Researcher: The target is an RpiB/LacA/LacB family sugar-phosphate isomerase from Levilactobacillus zymae: MLKVIVGADRLGAELKDQVRRHLLAQGIIVQDVTPDNEFDYFRAGYEVGRGVVSGEFKRGFIFGSTGMGESIVANKYAGVYCALCESTKSARLARELNNANVLALGSRLVTPDLANEMVDLFMTTPFNQGAAEDPSLDVNFKHAQATERQIVAEQQKNSTN

The starting binder is a nanobody, numbered sequentially along its chain: EVQLQASGGGLVQAGGSLRLSCAASGRTSSNAIMAWFRQAPGKEREFVTAIFWSRGSASYTDSVKGRFTISRDNAKNTVYLEMNSLKPEDTAVYYCATPEMSLDINISSPSAYKYWGQGTQVTVSS

Folding the sequences together gives this model.
């Protein structure tokens, strides 16, 4: 059974609920980590990021007024690749080129209809479907992961007592 | 269940135009992707084009780029294929299809699609 994780701050909550209904209508299980619509963007980004980095969810969606705070917080998790997008083209390319696993959206930036289309593209677009045409995408993603591991190691050294 | 009905095929001379329609009915019309495939006699089904739920991005196989245009009327739950500058090699039965929603759909693969219309014949004479 296909499942996704969603979360929003107060200002993105209505857009989240509209996208959640859209996904439910397609038979997708939706774990909503901010169901009471009383959360801030720190909590939404944290909980969605945690669900993706744990491996329980392959895709996450976070919603705010702009989505910027949510994307910043979620991206603090090693293994989360959150893309803040405003268009169907950017949502598709985030998957195709960069293997993004979390999409951030802003209720001030996109309509519910546009958000639903962006979400459908983000769900359905494979990473590197054109790999036969551009093998550098796999190499670049591996380099990004290696860079991420280096950053994590540096941060762990800096946090020793 | 989703039911798909393709129509609009016919006989046309090379250089001519046709407009195909695919009407969807049955279960809710919330399918994210609608696609056209075609099958010439003795050949396998091949991808022609697909469009996402809204008037978002469309994808085309190289041989039809610039000649075919896919569009969707959400109010009528109908997808259209405008075919211009038709060539004899466009002769085929044209099928519309929609997938079951999943991650990372290969839109050009017939195996990604669960629901298929019966098809409509397009014949382009030289």

How does it sit?

Modeller: Every structure and binding effect here is computed, and none is measured. The binder's CDR3 loop makes most of the contacts. Its Met101 lies against target Ile28, Asp120 and Thr124, and its Leu103 against Leu2, Lys58, Arg59 and Met123. Binder Asp104 forms salt bridges with target Arg59 and Arg95, while the backbones of Asp104 and Ile105 hydrogen-bond to those of target Met123 and Thr124. From CDR1 and CDR2, Ala32, Ile33 and Phe52 meet the target helix carrying Asp120, Leu121 and Thr124.

Researcher: Each replacement is made in the binder and compared with the baseline, the best design so far. Up, down or flat: binding after methionine 101 to leucine with asparagine 106 to leucine?

Modeller: Predicted to be far down. The variant has no reliable placement on the target. Branched leucine may fit poorly where flexible Met101 lay, but Asn106, which grazed target Gln129, also loses its polar group, so either could be responsible.

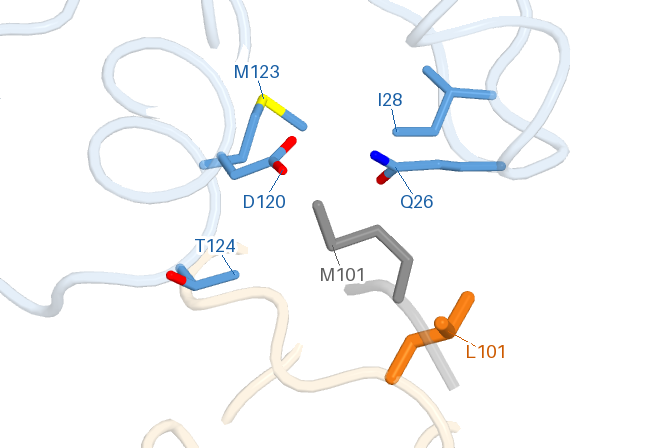
Methionine 101 to leucine near target Ile28, Asp120 and Thr124, with the old side chain gray, the new one orange and target residues blue. Dashes in these pictures mark polar contacts in a single prediction; the discussion ignores those that don't recur across predictions.

Researcher: Would methionine 101 to arginine with leucine 103 to glutamate make the binder better?

Modeller: Probably not; it looks far worse, with no dependable pose. Target Asp120, Lys58 and Arg59 offer opposite charges nearby, but both original side chains made nonpolar contacts, and burying charges there is plausibly costly.

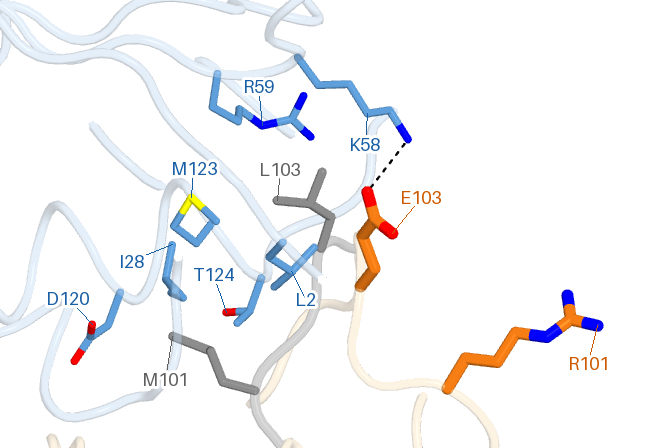
Methionine 101 to arginine and leucine 103 to glutamate, with target Leu2, Lys58, Arg59, Asp120 and Met123.

Researcher: Assess whether serine 102 to tryptophan with aspartate 104 to threonine damages binding.

Modeller: It does; predicted binding suffers badly, and the docking becomes uncertain. Threonine lacks the charge that paired Asp104 with the two target arginines. Tryptophan also adds bulk where Ser102 only brushed target Leu2, Met123 and Thr124. Their effects can't be separated.

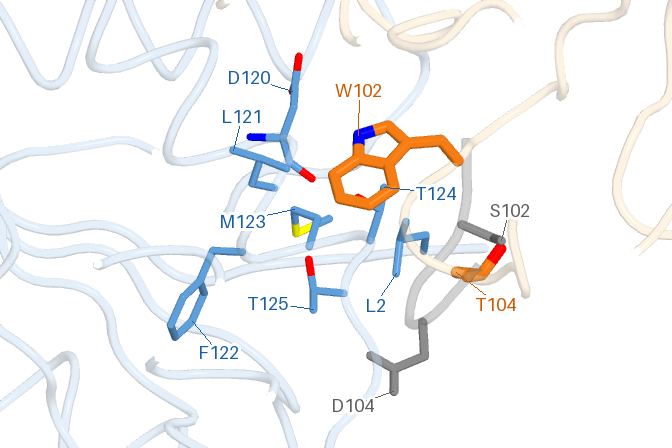
Serine 102 to tryptophan and aspartate 104 to threonine, laid onto the earlier pose, with target Leu2, Met123 and Thr124.

Researcher: Does binding go up, down or stay flat after serine 54 to phenylalanine with serine 102 to aspartate?

Modeller: Sharply down in the prediction, with no settled pose. Ser54, in CDR2, lightly touched target Asp113 and Glu117, acidic neighbours for a large nonpolar ring. Aspartate at 102 could instead be at fault, bringing charge near target Leu2 and Met123.

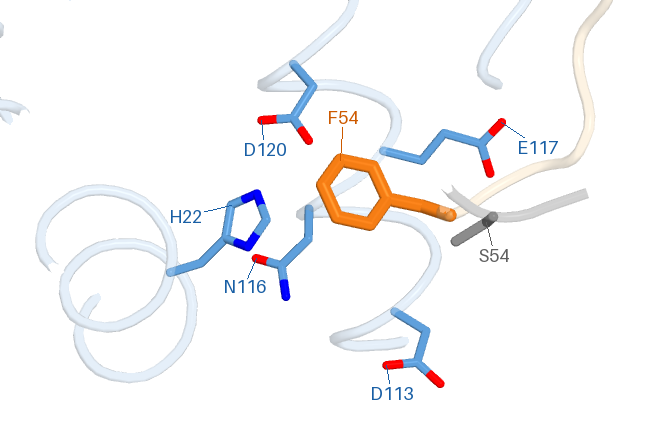
Serine 54 to phenylalanine, laid onto the earlier pose, with target Asp113 and Glu117.

Researcher: Would isoleucine 105 to leucine improve the binder?

Modeller: Probably, yes; it looks far better and becomes the baseline. Leucine keeps both the backbone hydrogen bond and the packing with target Thr124. Elsewhere, binder Ser54 gains a backbone hydrogen bond to target Glu117, while Met101 leaves target Ile28. Moving the side-chain branch away from the backbone may help the loop settle, though the contacts hardly explain so large a gain.

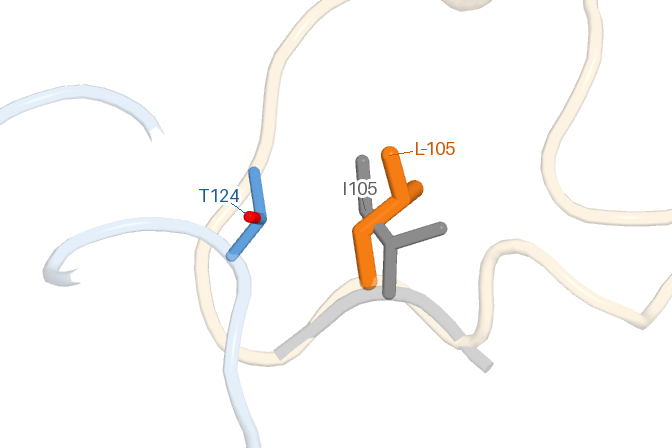
Isoleucine 105 to leucine, with target Thr124.

Researcher: Assess whether serine 57 to histidine harms binding.

Modeller: It does; modelled binding falls steeply. Ser57, in CDR2, hydrogen-bonded to target Glu117 through both backbone and side chain. Histidine instead bonds to target Arg92 and rests against it and Leu121. Binder Ser54 loses its bond to Glu117, and Phe52 leaves target Glu117 and Asp120. The ring seems to pull CDR2 off its acidic partners.

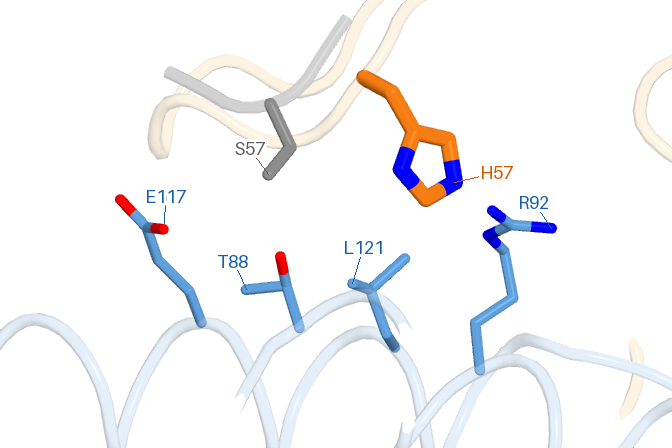
Serine 57 to histidine, with target Arg92, Glu117 and Leu121.

Researcher: Up, down or flat after threonine 28 to isoleucine?

Modeller: Far down, by the prediction. Neither residue keeps steady contact with the target from this CDR1 position, so the effect is presumably indirect. Binder Asn31 and Met101 gain contacts with target Asp120, but Phe52 and Ser54 lose the same ones as in the previous variant.

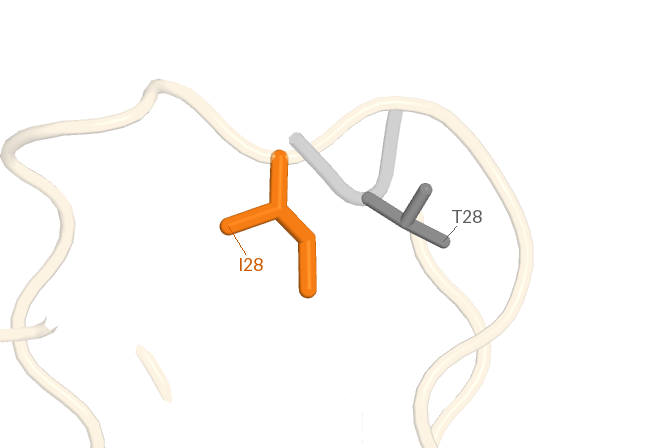
Threonine 28 to isoleucine, with the old binder laid onto the new pose and no target residue close enough to draw.

Researcher: Would glycine 56 to aspartate make it better?

Modeller: Probably not; it looks much worse. The backbone of Gly56 hydrogen-bonded to target Glu117, whereas aspartate makes no lasting contact. Binder Trp53 and Met101 gain packing, but Phe52 and Ser54 lose some. Repulsion from Glu117, or loss of glycine's backbone freedom, could explain it.

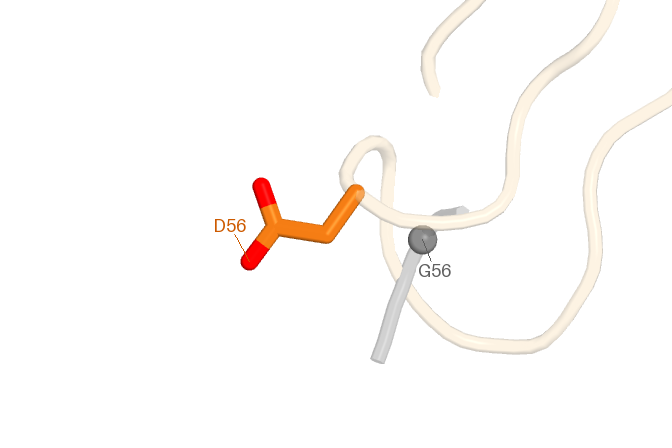
Glycine 56 to aspartate, with the old binder laid onto the new pose and no target residue near enough to show.

Researcher: Assess whether serine 54 to alanine with proline 99 to alanine damages binding.

Modeller: It doesn't; predicted binding improves, giving a new baseline, and the pose shifts. Position 54 gives up its bond to target Glu117 and lies against Ala25 and Gln26, a reasonable setting for a methyl group. Binder Arg55 moves from target Asp113 to His22 and Ala25, and Phe52 trades target Glu117 and Leu121 for Thr124. Position 99 has no steady target contact either way, but removing proline could relax CDR3, so neither replacement gets sole credit.

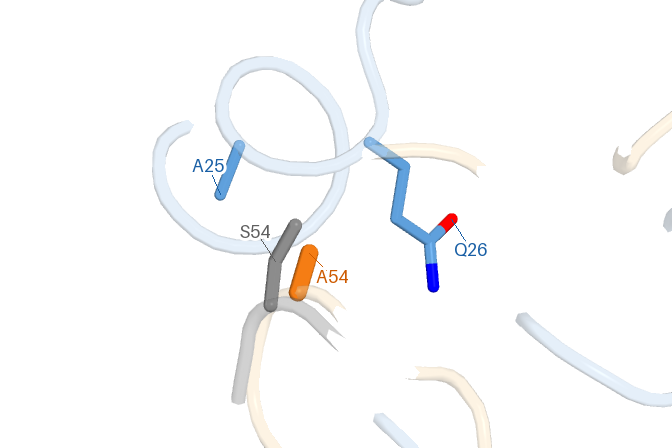
Serine 54 to alanine, with the old binder laid onto the new pose, beside target Ala25 and Gln26.

Researcher: Is binding up, down or flat after asparagine 106 to histidine?

Modeller: Predicted to be far down. Histidine retains Asn106's backbone bond to target Thr124 and its contacts with Pro126 and Gln129, and adds a hydrogen bond to Gln129. Binder Leu105 gains packing against Thr124, while binder Lys65 loses a bond to target Thr88. These changes don't clearly account for the drop.

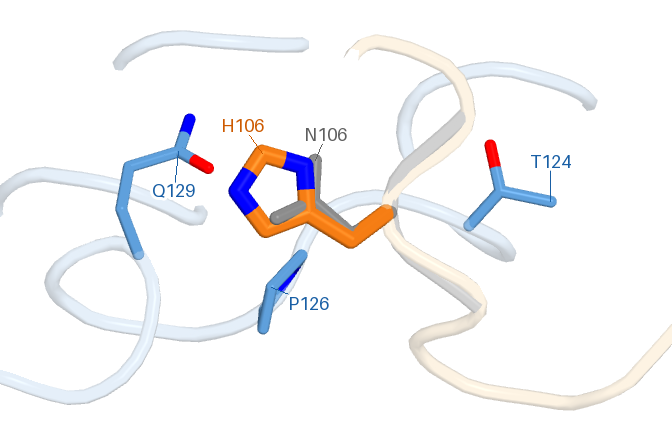
Asparagine 106 to histidine, with target Thr124, Pro126 and Gln129.

Researcher: Would asparagine 31 to arginine give a better binder?

Modeller: Probably, yes; it looks better and is carried forward. Both residues only skim target Gln26 from CDR1. Added positive charge might suit the site's acidic residues at a distance, but no new contact explains the gain.

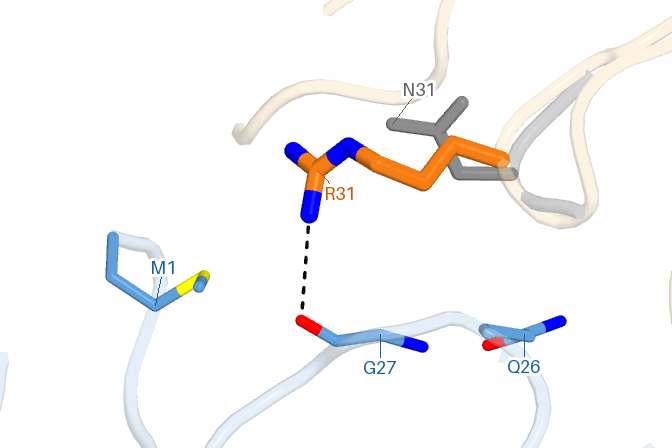
Asparagine 31 to arginine, with target Met1, Gln26 and Gly27.

Researcher: Assess whether serine 57 to alanine weakens binding.

Modeller: It does; computed binding suffers greatly. In the shifted pose, Ser57 hydrogen-bonds to target Asp120, which alanine only brushes. Since the replacement removes just the hydroxyl, that bond is probably important.

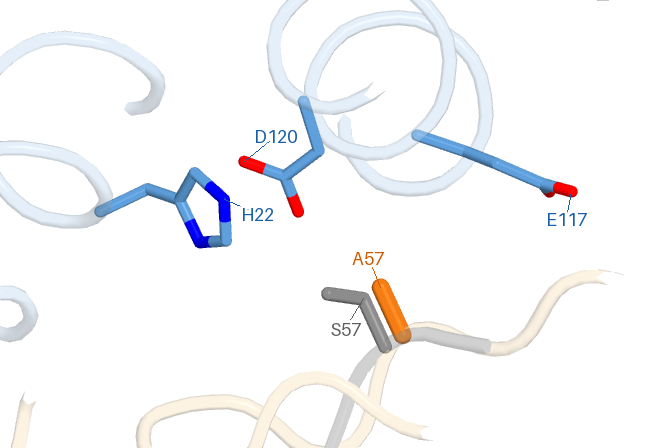
Serine 57 to alanine, with target His22, Glu117 and Asp120.

Researcher: Up, down or flat after serine 30 to glutamine with serine 57 to histidine?

Modeller: Steeply down in the prediction. Position 30 stays at the fringe of target Ala25 and Gln26. Histidine loses the bond to target Asp120 and leans on Glu117. Binder Met101 gains contact with Asp120, but Ala54 and Arg55 leave target Ala25. The earlier results at 57 make histidine the likelier cause, without clearing glutamine.

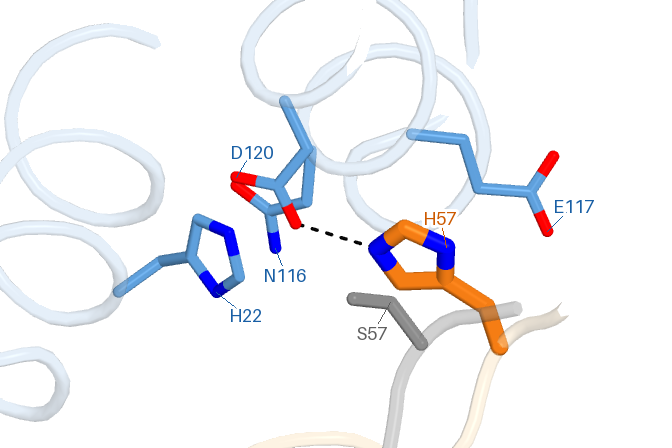
Serine 57 to histidine, with target His22, Asn116, Glu117 and Asp120.

Researcher: Would aspartate 104 to glutamate with leucine 105 to asparagine help?

Modeller: Probably not; it looks far worse, and no trustworthy pose emerges. Glutamate keeps the charge, but its extra length may misalign the salt bridges to target Arg59 and Arg95. Asparagine could equally unsettle the backbone bond from 105 to target Thr124.

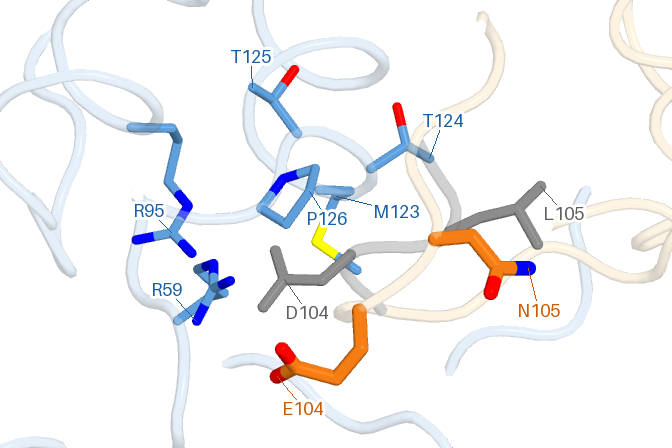
Aspartate 104 to glutamate and leucine 105 to asparagine, with target Arg59, Arg95, Met123 and Thr124.

Researcher: Assess whether isoleucine 33 to tyrosine with leucine 103 to aspartate damages binding.

Modeller: It does; predicted binding drops heavily, leaving the placement unresolved. Ile33 only grazed target Thr124, and tyrosine may crowd it. Aspartate, like glutamate earlier, removes Leu103's nonpolar surface from target Leu2 and Met123, though neither acid is tested alone.

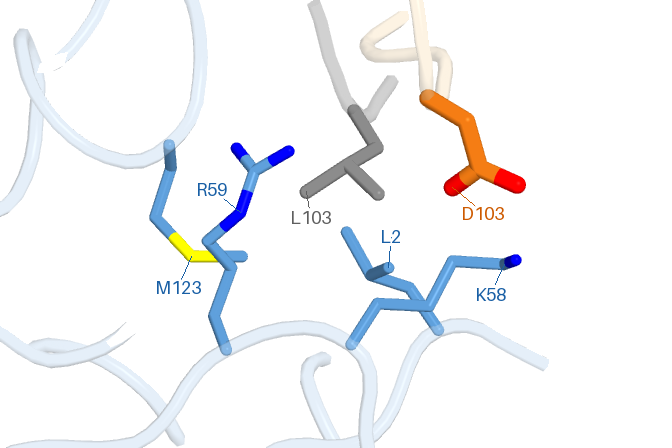
Leucine 103 to aspartate, laid onto the earlier pose, with target Leu2, Lys58, Arg59 and Met123.

Researcher: Up, down or flat after methionine 101 to alanine?

Modeller: Far down, as modelled, with no credible pose. Met101 lay against target Met123 and Thr124, and alanine probably leaves a gap. Together with the leucine and arginine variants, this suggests a need for a long, flexible, uncharged side chain.

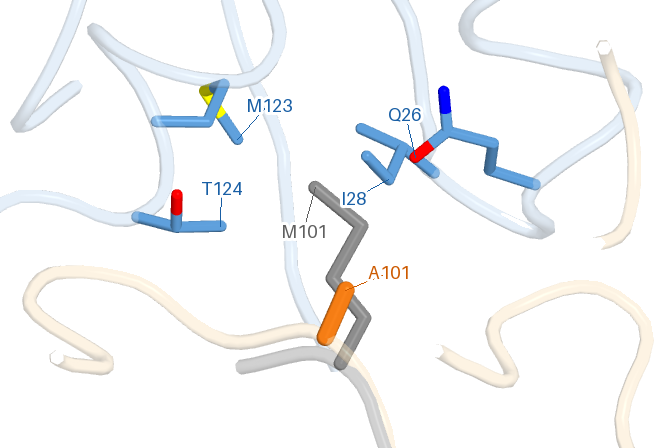
Methionine 101 to alanine, with target Gln26, Ile28, Met123 and Thr124.

Researcher: Which design is best overall?

Modeller: The one combining asparagine 31 to arginine, serine 54 to alanine, proline 99 to alanine and isoleucine 105 to leucine. It is predicted to bind far better than the start, with a confidently modelled interface: EVQLQASGGGLVQAGGSLRLSCAASGRTSSRAIMAWFRQAPGKEREFVTAIFWARGSASYTDSVKGRFTISRDNAKNTVYLEMNSLKPEDTAVYYCATAEMSLDLNISSPSAYKYWGQGTQVTVSS

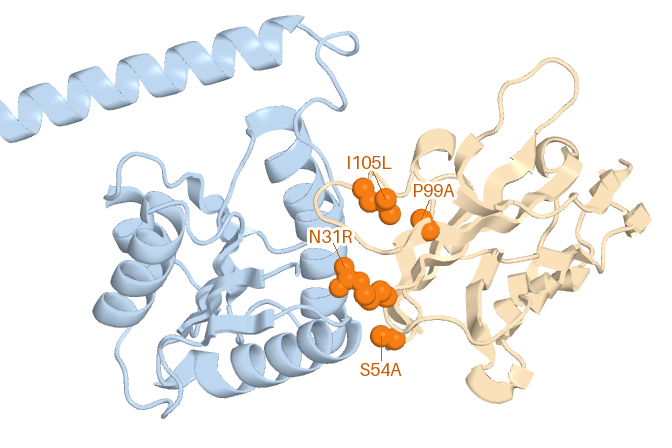
The whole final complex, with the target pale blue, the binder pale orange and side chains differing from the start as orange spheres.

Researcher: What does this target want from a binder?

Modeller: The predictions favor a CDR3 laid along target Met123 to Pro126, held by backbone hydrogen bonds from binder positions 104 to 106, with Ile107 against target Thr124. They favor methionine at 101, leucine over isoleucine at 105, and asparagine over histidine at 106. Nonpolar Leu103 against target Leu2 and Met123, and short, acidic Asp104 between target Arg59 and Arg95, also look worth keeping, though that evidence comes from paired replacements.

In CDR2, they favor serine's small hydroxyl at 57 for target Asp120, Phe52 against Asp120 and Thr124, and Ala54 and Arg55 against the target helix bearing Ala25. Alanine at 54 is supported only alongside alanine at 99, and arginine is preferred at peripheral 31.

They argue against shortening 101, histidine or alanine at 57, aspartate at 56, isoleucine at 28 and, less certainly, charges at 101 or 103. An extra hydrogen bond or a nearby opposite charge does not by itself ensure better predicted binding.